# Designing a minibinder against a Lactobacillus iners FeS cluster biogenesis protein

This site posed a problem of mixed chemistry: a glycine-containing loop with exposed backbone lay among hydrophobic side chains and acidic groups, so a binder had to cover nonpolar surface without stranding polar atoms. The target was an FeS cluster biogenesis domain-containing protein from Lactobacillus iners. All structures and binding effects described here were computed, and none was measured.

Target sequence: MLIKKIISLNIKTAAADLLQNKIFDNAVIILALNDGSNKYSTVGGTCTIGANFQLVILSKYDSQYDIEIDNNMNIPMYTSQDELQYLTKGLTLGAKAGVLFLSSDEGIIDSAVSINNKTCHTN

Starting binder, 88 residues: SPTFEMSEKTYEEYVSAVKEQIKDEEMKKIVLEFLDKARSIPSLEELDSILDKYLERAKGNFELKLILLHLRNLIKHMAKQFWKKVAQ

Folding the sequences together gives this model.
Amino acid sequence: MLIKKIISLNIKTAAADLLQNKIFDNAVIILALNDGSNKYSTVGGTCTIGANFQLVILSKYDSQYDIEIDNNMNIPMYTSQDELQYLTKGLTLGAKAGVLFLSSDEGIIDSAVSINNKTCHTN
Amino acid sequence: SPTFEMSEKTYEEYVSAVKEQIKDEEMKKIVLEFLDKARSIPSLEELDSILDKYLERAKGNFELKLILLHLRNLIKHMAKQFWKKVAQ
């Protein structure tokens, strides 16, 4: 039996407030690169050189992102192996001036994390 | 499997982006050197071997590490697309 790798994310109050406004019941969040390398990317790879991340809000689990992120909001949150090299110890999601930022004990990973809401709008 | 080679157009686009966006001259040199060495790779194992050498030079520089990982991921993506096409 393989133990699924679990990483932890500390979500600061300002970031939690921003996320709470975007999350519906049964939402799933993916922490994903936003660099042109995956199906959720919204920008190309030369747009911003350096680590580029987004939070993708889904209505159902995506099996391509099967690494669980334990978090203090108890939101179903996942990432993939491709992201792990960036996600070092002390992973924290904060917000400043309405903009999410991702950091770790080593420093700022991405100072402007976008939210990509893939839940359908119903009219 | 044939060697993946970045087209000249793609290589120049990445060189231009690096020159425009990285202001620290020493970091810029290291990143451009990595890009030049990684533009032609026979395998993902070779790409990661090249990356490991540059990550050692980036020790203590988290920003440089993130840049190298970003460029490695883009090259990996392009190489995988190329090898998938060739296998068809």
């Amino acid at each position: 039996m393989l133990i699924k790798k679990i990483i932890s994310l500390n979500i600061k109050t300002a970031a939690a407030d921003l996320l709470q406004n975007k999350i519906f019941d049964n939402a799933v969040i993916i922490l994903a690169l936003n660099d042109g390398s995956n199906k959720y990317s919204t920008v190309g790879g030369t747009c911003t050189i350096g680590a580029n991340f987004q939070l993708v809000i889904l209505s159902k689990y995506d099996s391509q992102y099967d690494i669980e992120i334990d978090n203090n909001m108890n939101i179903p949150m996942y990432t993939s192996q491709d992201e792990l090299q960036y996600l070092t110890k002390g992973l924290t999601l904060g917000a400043k001036a309405g903009v999410l930022f991702l950091s770790s004990d080593e420093g700022i990973i991405d100072s402007a994390v976008s939210i990509n809401n893939k839940t359908c709008h119903t009219n | 499997s044939p060697t993946f080679e970045m087209s000249e157009k793609t290589y120049e686009e990445y060189v231009s982006a690096v020159k425009e966006q990285i202001k620290d001259e020493e970091m810029k040199k290291i990143v451009l050197e990595f890009l030049d060495k990684a533009r032609s790779i026979p395998s993902l194992e070779e790409l990661d071997s090249i990356l490991d050498k540059y990550l050692e030079r980036a020790k203590g520089n988290f920003e440089l590490k993130l840049i190298l990982l970003h460029l490695r991921n883009l090259i990996k993506h392009m190489a995988k697309q190329f090898w998938k096409k060739v296998a068809q």

The binder's first helix met the target loop at T46 and I49. Its fourth helix ran from target E106, G107 and I109, past Q85 and Y86, to G45 and S37. Each design mutated the incumbent, the best binder so far.

## Q21->N + F62->L + H70->Y + R72->H

Predicted binding by this variant trailed far behind that of the starting binder. No reliable complex emerged. Binder Q21 and H70 had hydrogen-bonded to the target loop's backbone, F62 had covered target I109, and R72 had bonded to target Q85. With all of them changed together, the cause remained open.

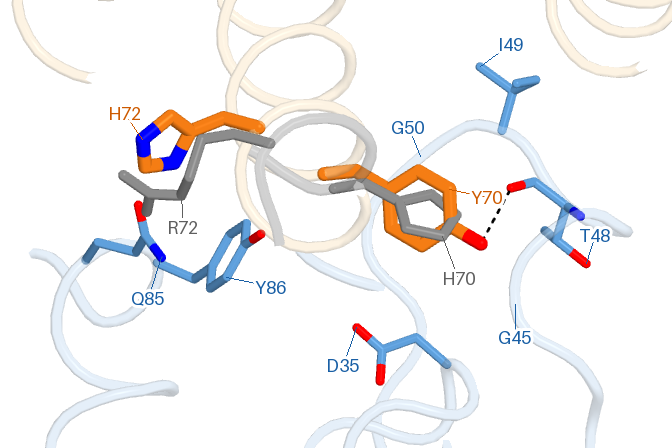
H70->Y and R72->H near target G45, G50, Q85 and Y86, with old side chains gray, new ones orange and target residues blue. Each close-up shows one of several predicted models, with close polar atoms joined by dashes; only those that persist from model to model count as bonds in the text.

## A17->N + I22->R + H70->Y + N73->K

Applied to this binder, these mutations were predicted to be severely detrimental. The complex again could not be placed with confidence. Binder A17 had rested against target T46 and I49, N73 had bonded to target Y86, and I22 had no stable contact. H70->Y was a shared suspect, since a longer tyrosine might not reproduce histidine's bonds to the loop.

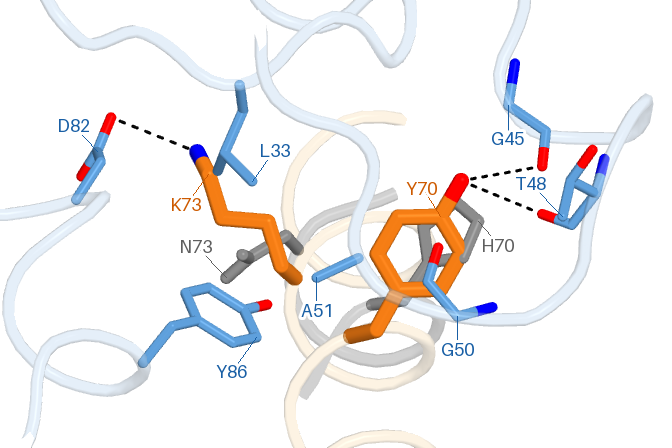
H70->Y and N73->K near target G45, G50, D82 and Y86.

## K37->E + K85->E

Given these mutations, the model expected improved binding, and this design became the incumbent. Neither binder position, in the second and fourth helices, held a steady contact before or after, and binder A17 lost touch with target I49. The contacts did not explain the gain.

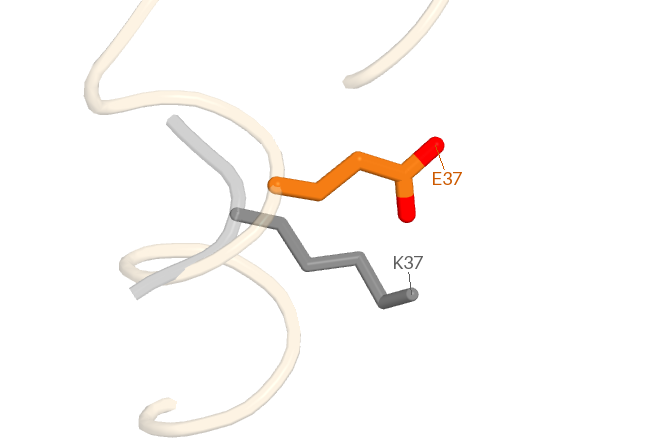
K37->E, with no target residue close enough to draw.

## Q21->H + F62->N + H77->Q

Once these mutations were made, the binder was predicted to grip far more loosely. Binder H21 still touched target I49 but lacked glutamine's backbone hydrogen bonds. N62 kept only target E106, giving up G107 and I109. New bonds from binder Q77 to the backbone of target D35 and S37 apparently could not compensate.

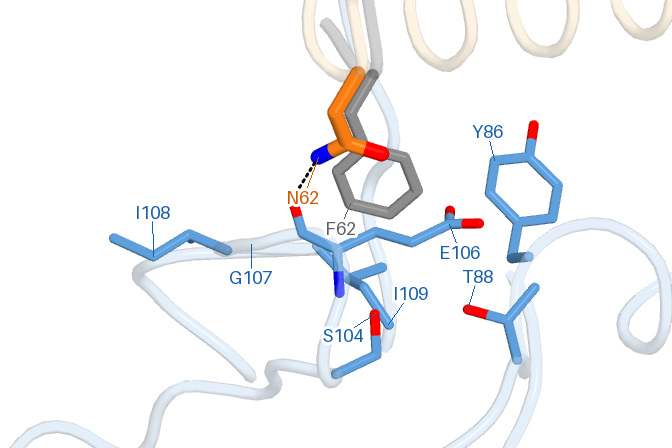
F62->N near target E106, G107 and I109.

## Q21->N + L69->K

With this pair in place, modelled engagement was much worse than the incumbent's. Binder N21, a methylene shorter than glutamine, lost the bonds to the backbone of target T46, C47 and I49. K69 bonded to target Q85's backbone but set a charged residue against target Y86, where leucine had probably suited the ring better.

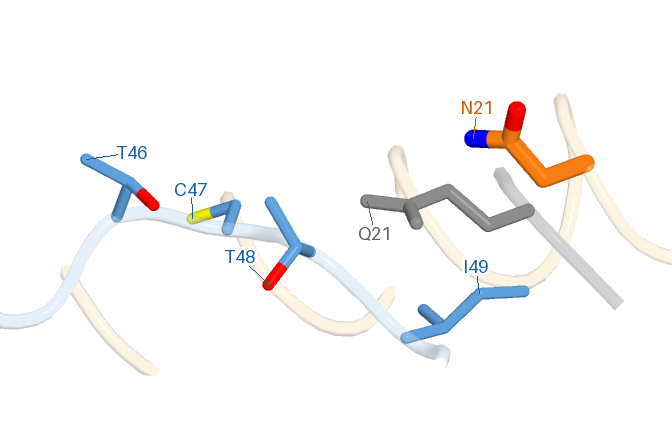
Q21->N near target T46, C47 and I49.

## L51->F + K76->P

With the binder carrying this pair, predicted affinity fell sharply. Binder P76 lost lysine's salt bridge to target D82 and, lacking a backbone NH, probably distorted the fourth helix. F51, in the third helix, lost only a glancing contact with target Q85. The binder's first helix also let go of target T46.

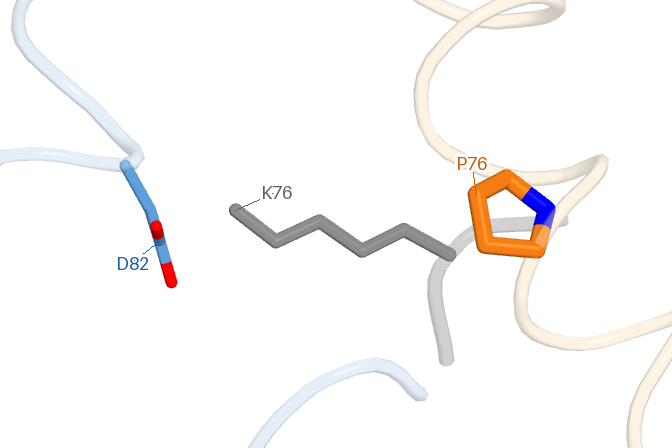
K76->P near target D82.

## L55->F + F62->Y + K76->L

Computed binding by this variant fell well short of the incumbent's. Binder Y62 kept phenylalanine's contacts and added a hydrogen bond to target S104, while position 55 stayed clear of the target. L76 could not form the salt bridge to target D82, and binder R72 lost its bond to target Q85. Those losses may have outweighed the new bond.

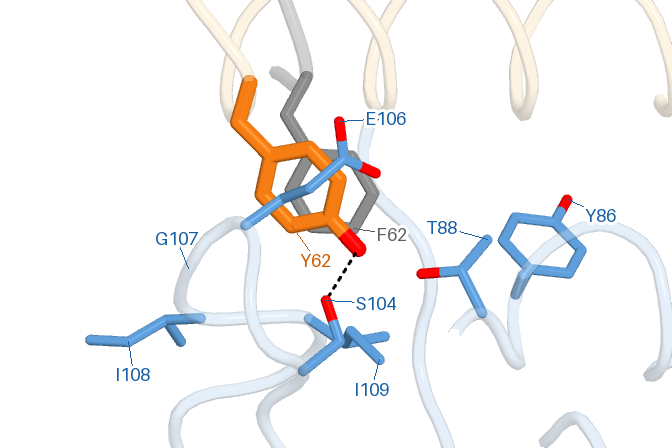
F62->Y near target S104, E106, G107 and I109.

## Y14->S + A17->F

This pair was predicted to be roughly neutral for binding, and the incumbent stayed. Binder S14 gave up tyrosine's contact with target T46, while F17 extended alanine's reach from T46 to T48 and I49. Binder Q21 lost its backbone bonds, so the added nonpolar contact may have substituted for them.

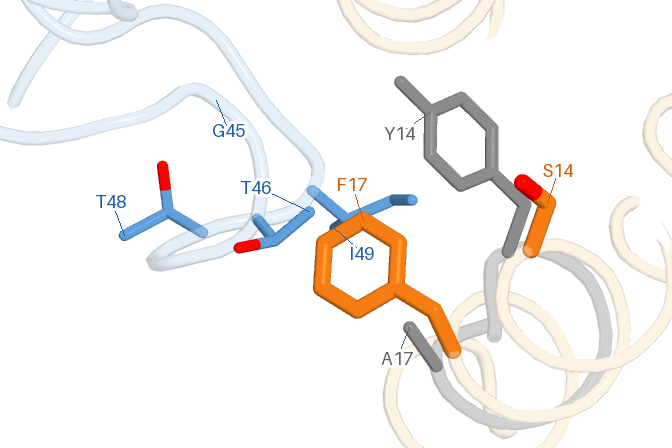
A17->F and Y14->S near target T46, T48 and I49.

## E37->K + D48->N + H70->R + R72->K

Given these mutations, the model expected diminished binding. Binder R70 kept a bond to target G50's backbone but traded G45 for T48, and binder N73 lost its bond to target Y86. K72 still bonded to target Q85. The binder's noncontacting positions 37 and 48 both lost negative charge, so the decline could not be assigned to arginine alone.

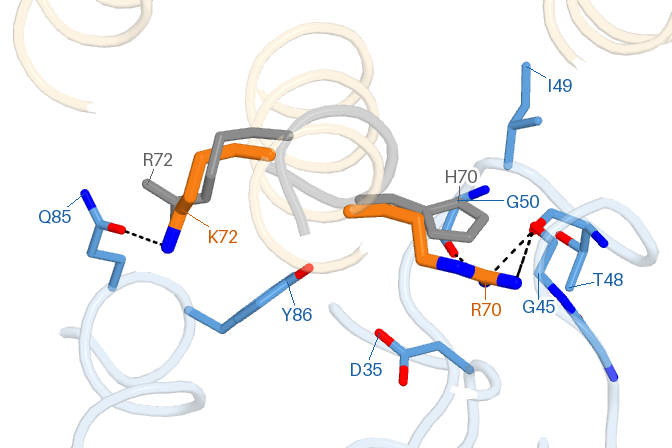
H70->R and R72->K near target G45, T48, G50 and Q85.

## A17->V + F62->A + L69->V

Once these mutations were made, the predicted grip was far looser. No dependable pose was found. Binder F62 had covered target G107 and I109, and L69 had lain against target Q85 and Y86, so shortening both plausibly removed needed surface. Valine, introduced at 69 and at 17 beside target T46, also favors helices less than the residues it replaced.

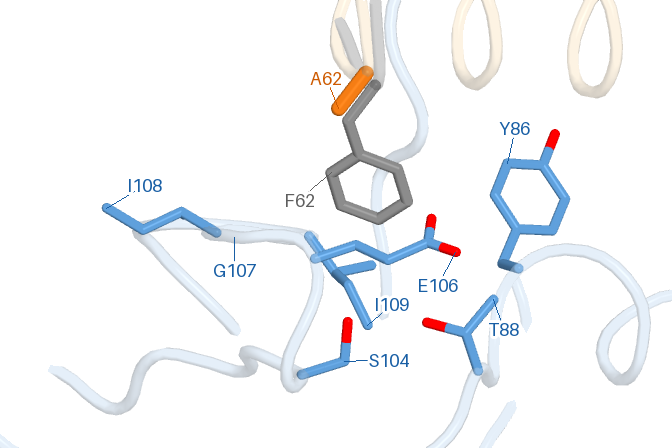
F62->A near target E106, G107 and I109.

## L51->F + L71->F

With this pair in place, the target was predicted to be engaged about as well as by the incumbent, which stayed. Binder F71 reached target I49, where leucine had only grazed T46, but binder Q21 lost its bond to target C47. F51 still brushed target Q85. Its tolerance here pointed to proline as the likelier problem in L51->F + K76->P.

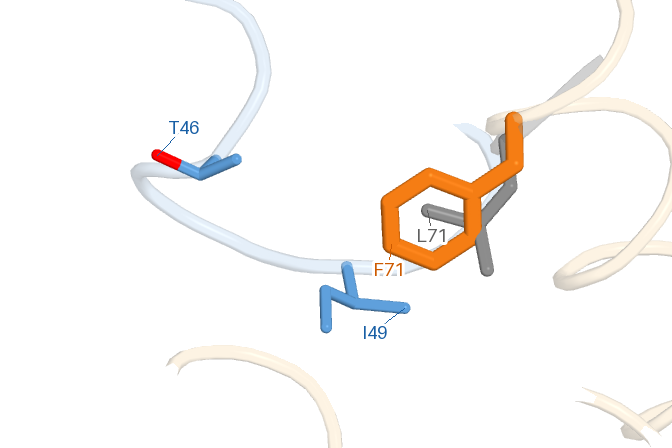
L71->F near target T46 and I49.

## S1->G + L71->F + K76->R + Q81->E

With the binder carrying these mutations, predicted affinity rose, making this the incumbent. Binder F71 lay against target T46 and I49. R76 kept the salt bridge to target D82 and added close contact, and binder N73 gained a bond to target D35. Positions 1 and 81 made no lasting contact. Since L71->F had appeared in a neutral design, the ring could not be credited alone.

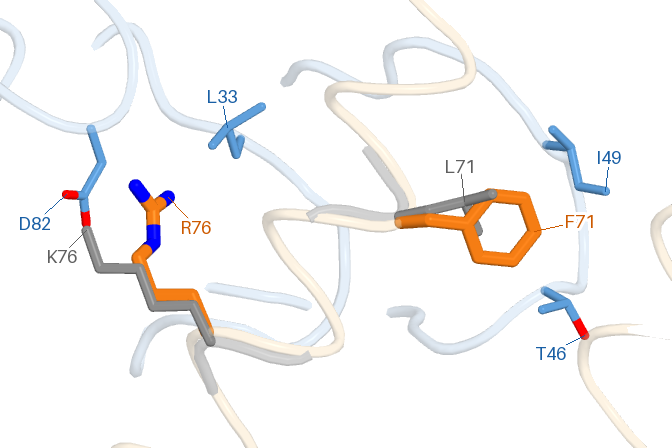
K76->R and L71->F near target T46, I49 and D82.

## E63->K + R72->H + W83->M

Predicted binding by this variant surpassed that of the incumbent, which it replaced. Binder H72 only skimmed target Q85, losing arginine's hydrogen bond, and positions 63 and 83 stayed off the interface. Binder H70 gained contact with target G45 and a backbone bond to Y86, while binder N73 exchanged target Y86 for S37. A subtle reseating of the fourth helix may have helped.

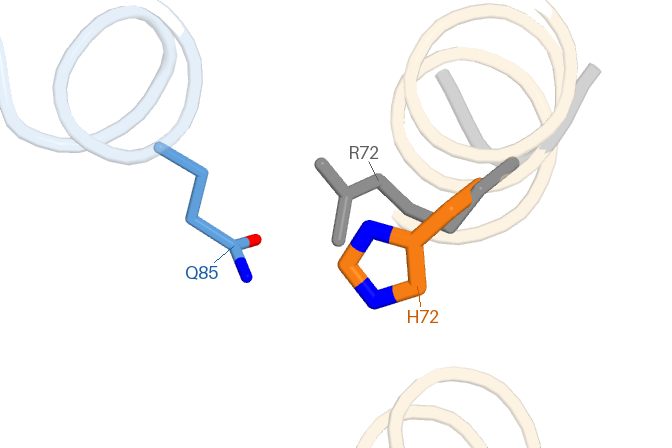
R72->H near target Q85.

## A17->Q + F62->Y + L66->E

These mutations were predicted to be strongly detrimental to binding. The model could not settle on a complex. Binder L66 had sat among target A51, Y86 and I109, a costly place to bury a carboxylate. The added polar groups at 17, beside target T46, and at 62, beside target I109, may also have contributed.

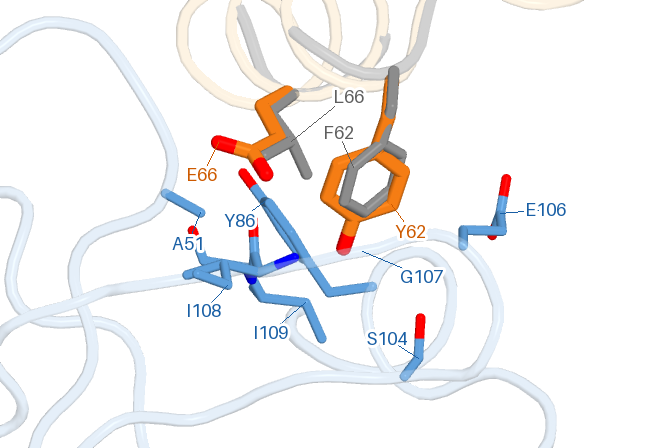
F62->Y and L66->E, laid onto the earlier design's pose, near target A51, Y86, E106 and I109.

## A17->P + K65->N + L66->F + H70->F

Given these mutations, the model expected greatly diminished binding. No trustworthy pose remained. Binder N65 could not preserve lysine's salt bridge to target E106, and F70 lacked the ring nitrogens to bond with the backbone of target G45 and G50. Proline threatened the first helix, and F66 added bulk beside target Y86. Any of these might have sufficed.

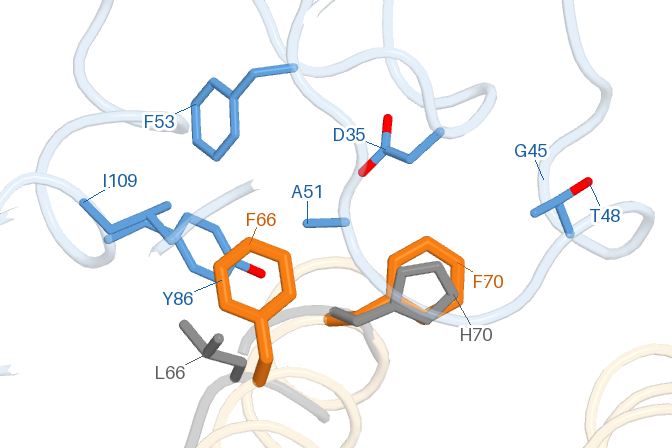
H70->F and L66->F near target G45, A51, Y86 and I109.

## L74->K + H77->Y

Once this pair was introduced, the binder was expected to hold the target much more loosely. Binder K74 exchanged leucine's packing against target D35 and G45 for a bond to D35's backbone. Y77 still touched target S37 but lost histidine's bonds to that residue and D82. Binder H70 also lost target G45, suggesting that the disturbance spread.

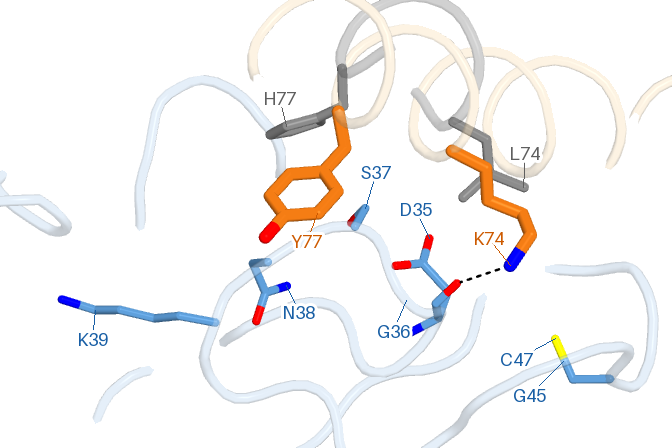
L74->K and H77->Y near target D35, S37 and G45.

## A17->I + L66->F

With this pair in place, predicted engagement was far worse. Binder I17 kept the contact with target T46, and F66 added target G50 to leucine's partners. However, binder F62 came away from target G107 and I109, and H70 lost its packing against target G45. The larger ring at 66 may have wedged its neighbors off the surface.

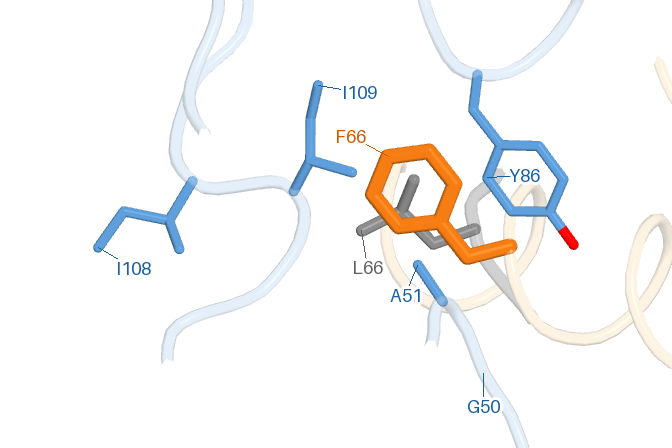
L66->F near target G50, A51, Y86 and I109.

## P42->K + F62->L + E85->K

With the binder carrying these mutations, predicted affinity held about steady, and the incumbent stayed. Binder L62 retained target E106 and G107 but lost I109, while binder positions 42 and 85 remained out of contact. An aromatic ring at 62 therefore seemed dispensable in this background, as did the earlier glutamate at 85.

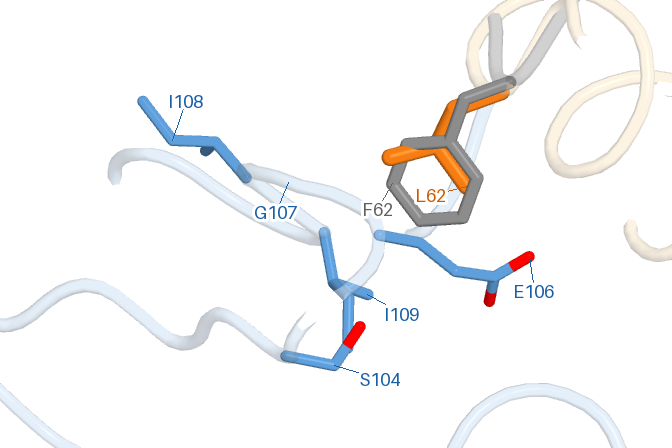
F62->L near target E106, G107 and I109.

## L55->I + L69->Y + L74->D

Modelled binding by this variant lagged far behind the incumbent's. Binder Y69 preserved contact with target Q85 and Y86, and I55 lost only a faint touch on Q85. D74 lost leucine's contacts with target D35 and G45, perhaps through repulsion from D35. Neighboring binder N73 also lost its bonds to target D35 and S37.

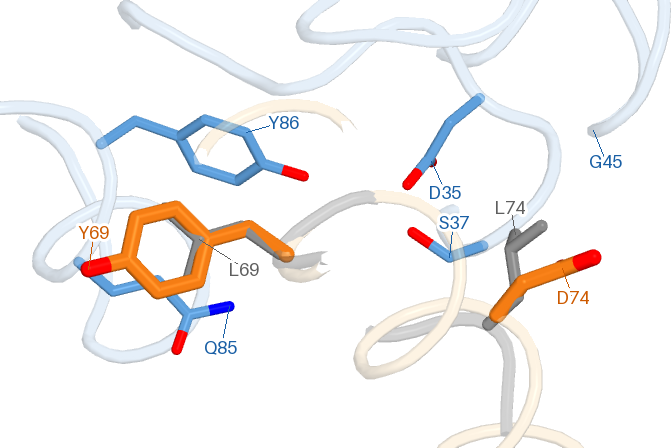
L69->Y and L74->D near target D35, G45, Q85 and Y86.

## The resulting binder and its site

The best design carried K37->E + K85->E, then S1->G + L71->F + K76->R + Q81->E, then E63->K + R72->H + W83->M. It was predicted to bind far better than the starting binder, with a confidently modelled interface.

Final sequence: GPTFEMSEKTYEEYVSAVKEQIKDEEMKKIVLEFLDEARSIPSLEELDSILDKYLERAKGNFKLKLILLHFHNLIRHMAKEFMKEVAQ

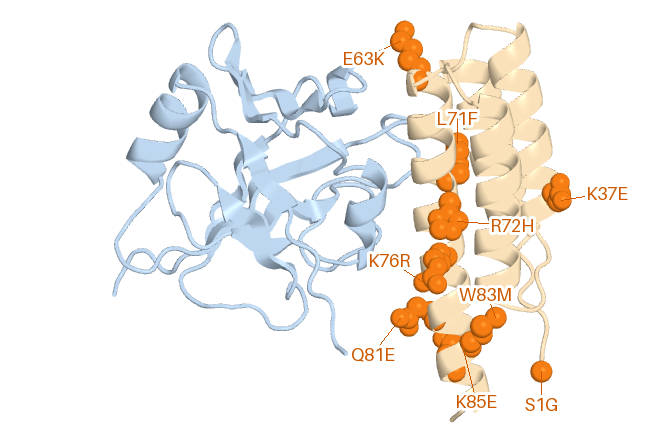
The final complex, with the target pale blue, the binder pale orange and side chains that differ from the start as orange spheres.

Because mutations always came in groups, the preferences at individual positions remained inferences. At the target loop, the predictions favored binder H70 bonding to the backbone of G45 and G50, and binder Q21 to that of T46 and I49. Every design replacing either fared worse, although Q21's bonds proved expendable alongside F17. Binder Y14, A17, I67 and F71 supplied nonpolar cover for target T46 and I49.

Along the fourth helix, the predictions favored leucine at binder 66, 69 and 74, against target A51 and I109, Q85 and Y86, and D35 and G45, respectively, with phenylalanine or leucine at 62 over target G107. Polar partners suited the acidic groups: binder K65 for target E106, N73 for D35 and H77 for D82. Lysine or arginine was favored at binder 76, although its salt bridge was not among the final model's contacts.

The predictions disfavored designs with charge at those leucines, extra bulk at 66, small or polar residues at 62, or proline within a contacting helix. New hydrogen bonds often accompanied worse predicted binding, while every improvement kept the central contacting residues and changed the positions around them.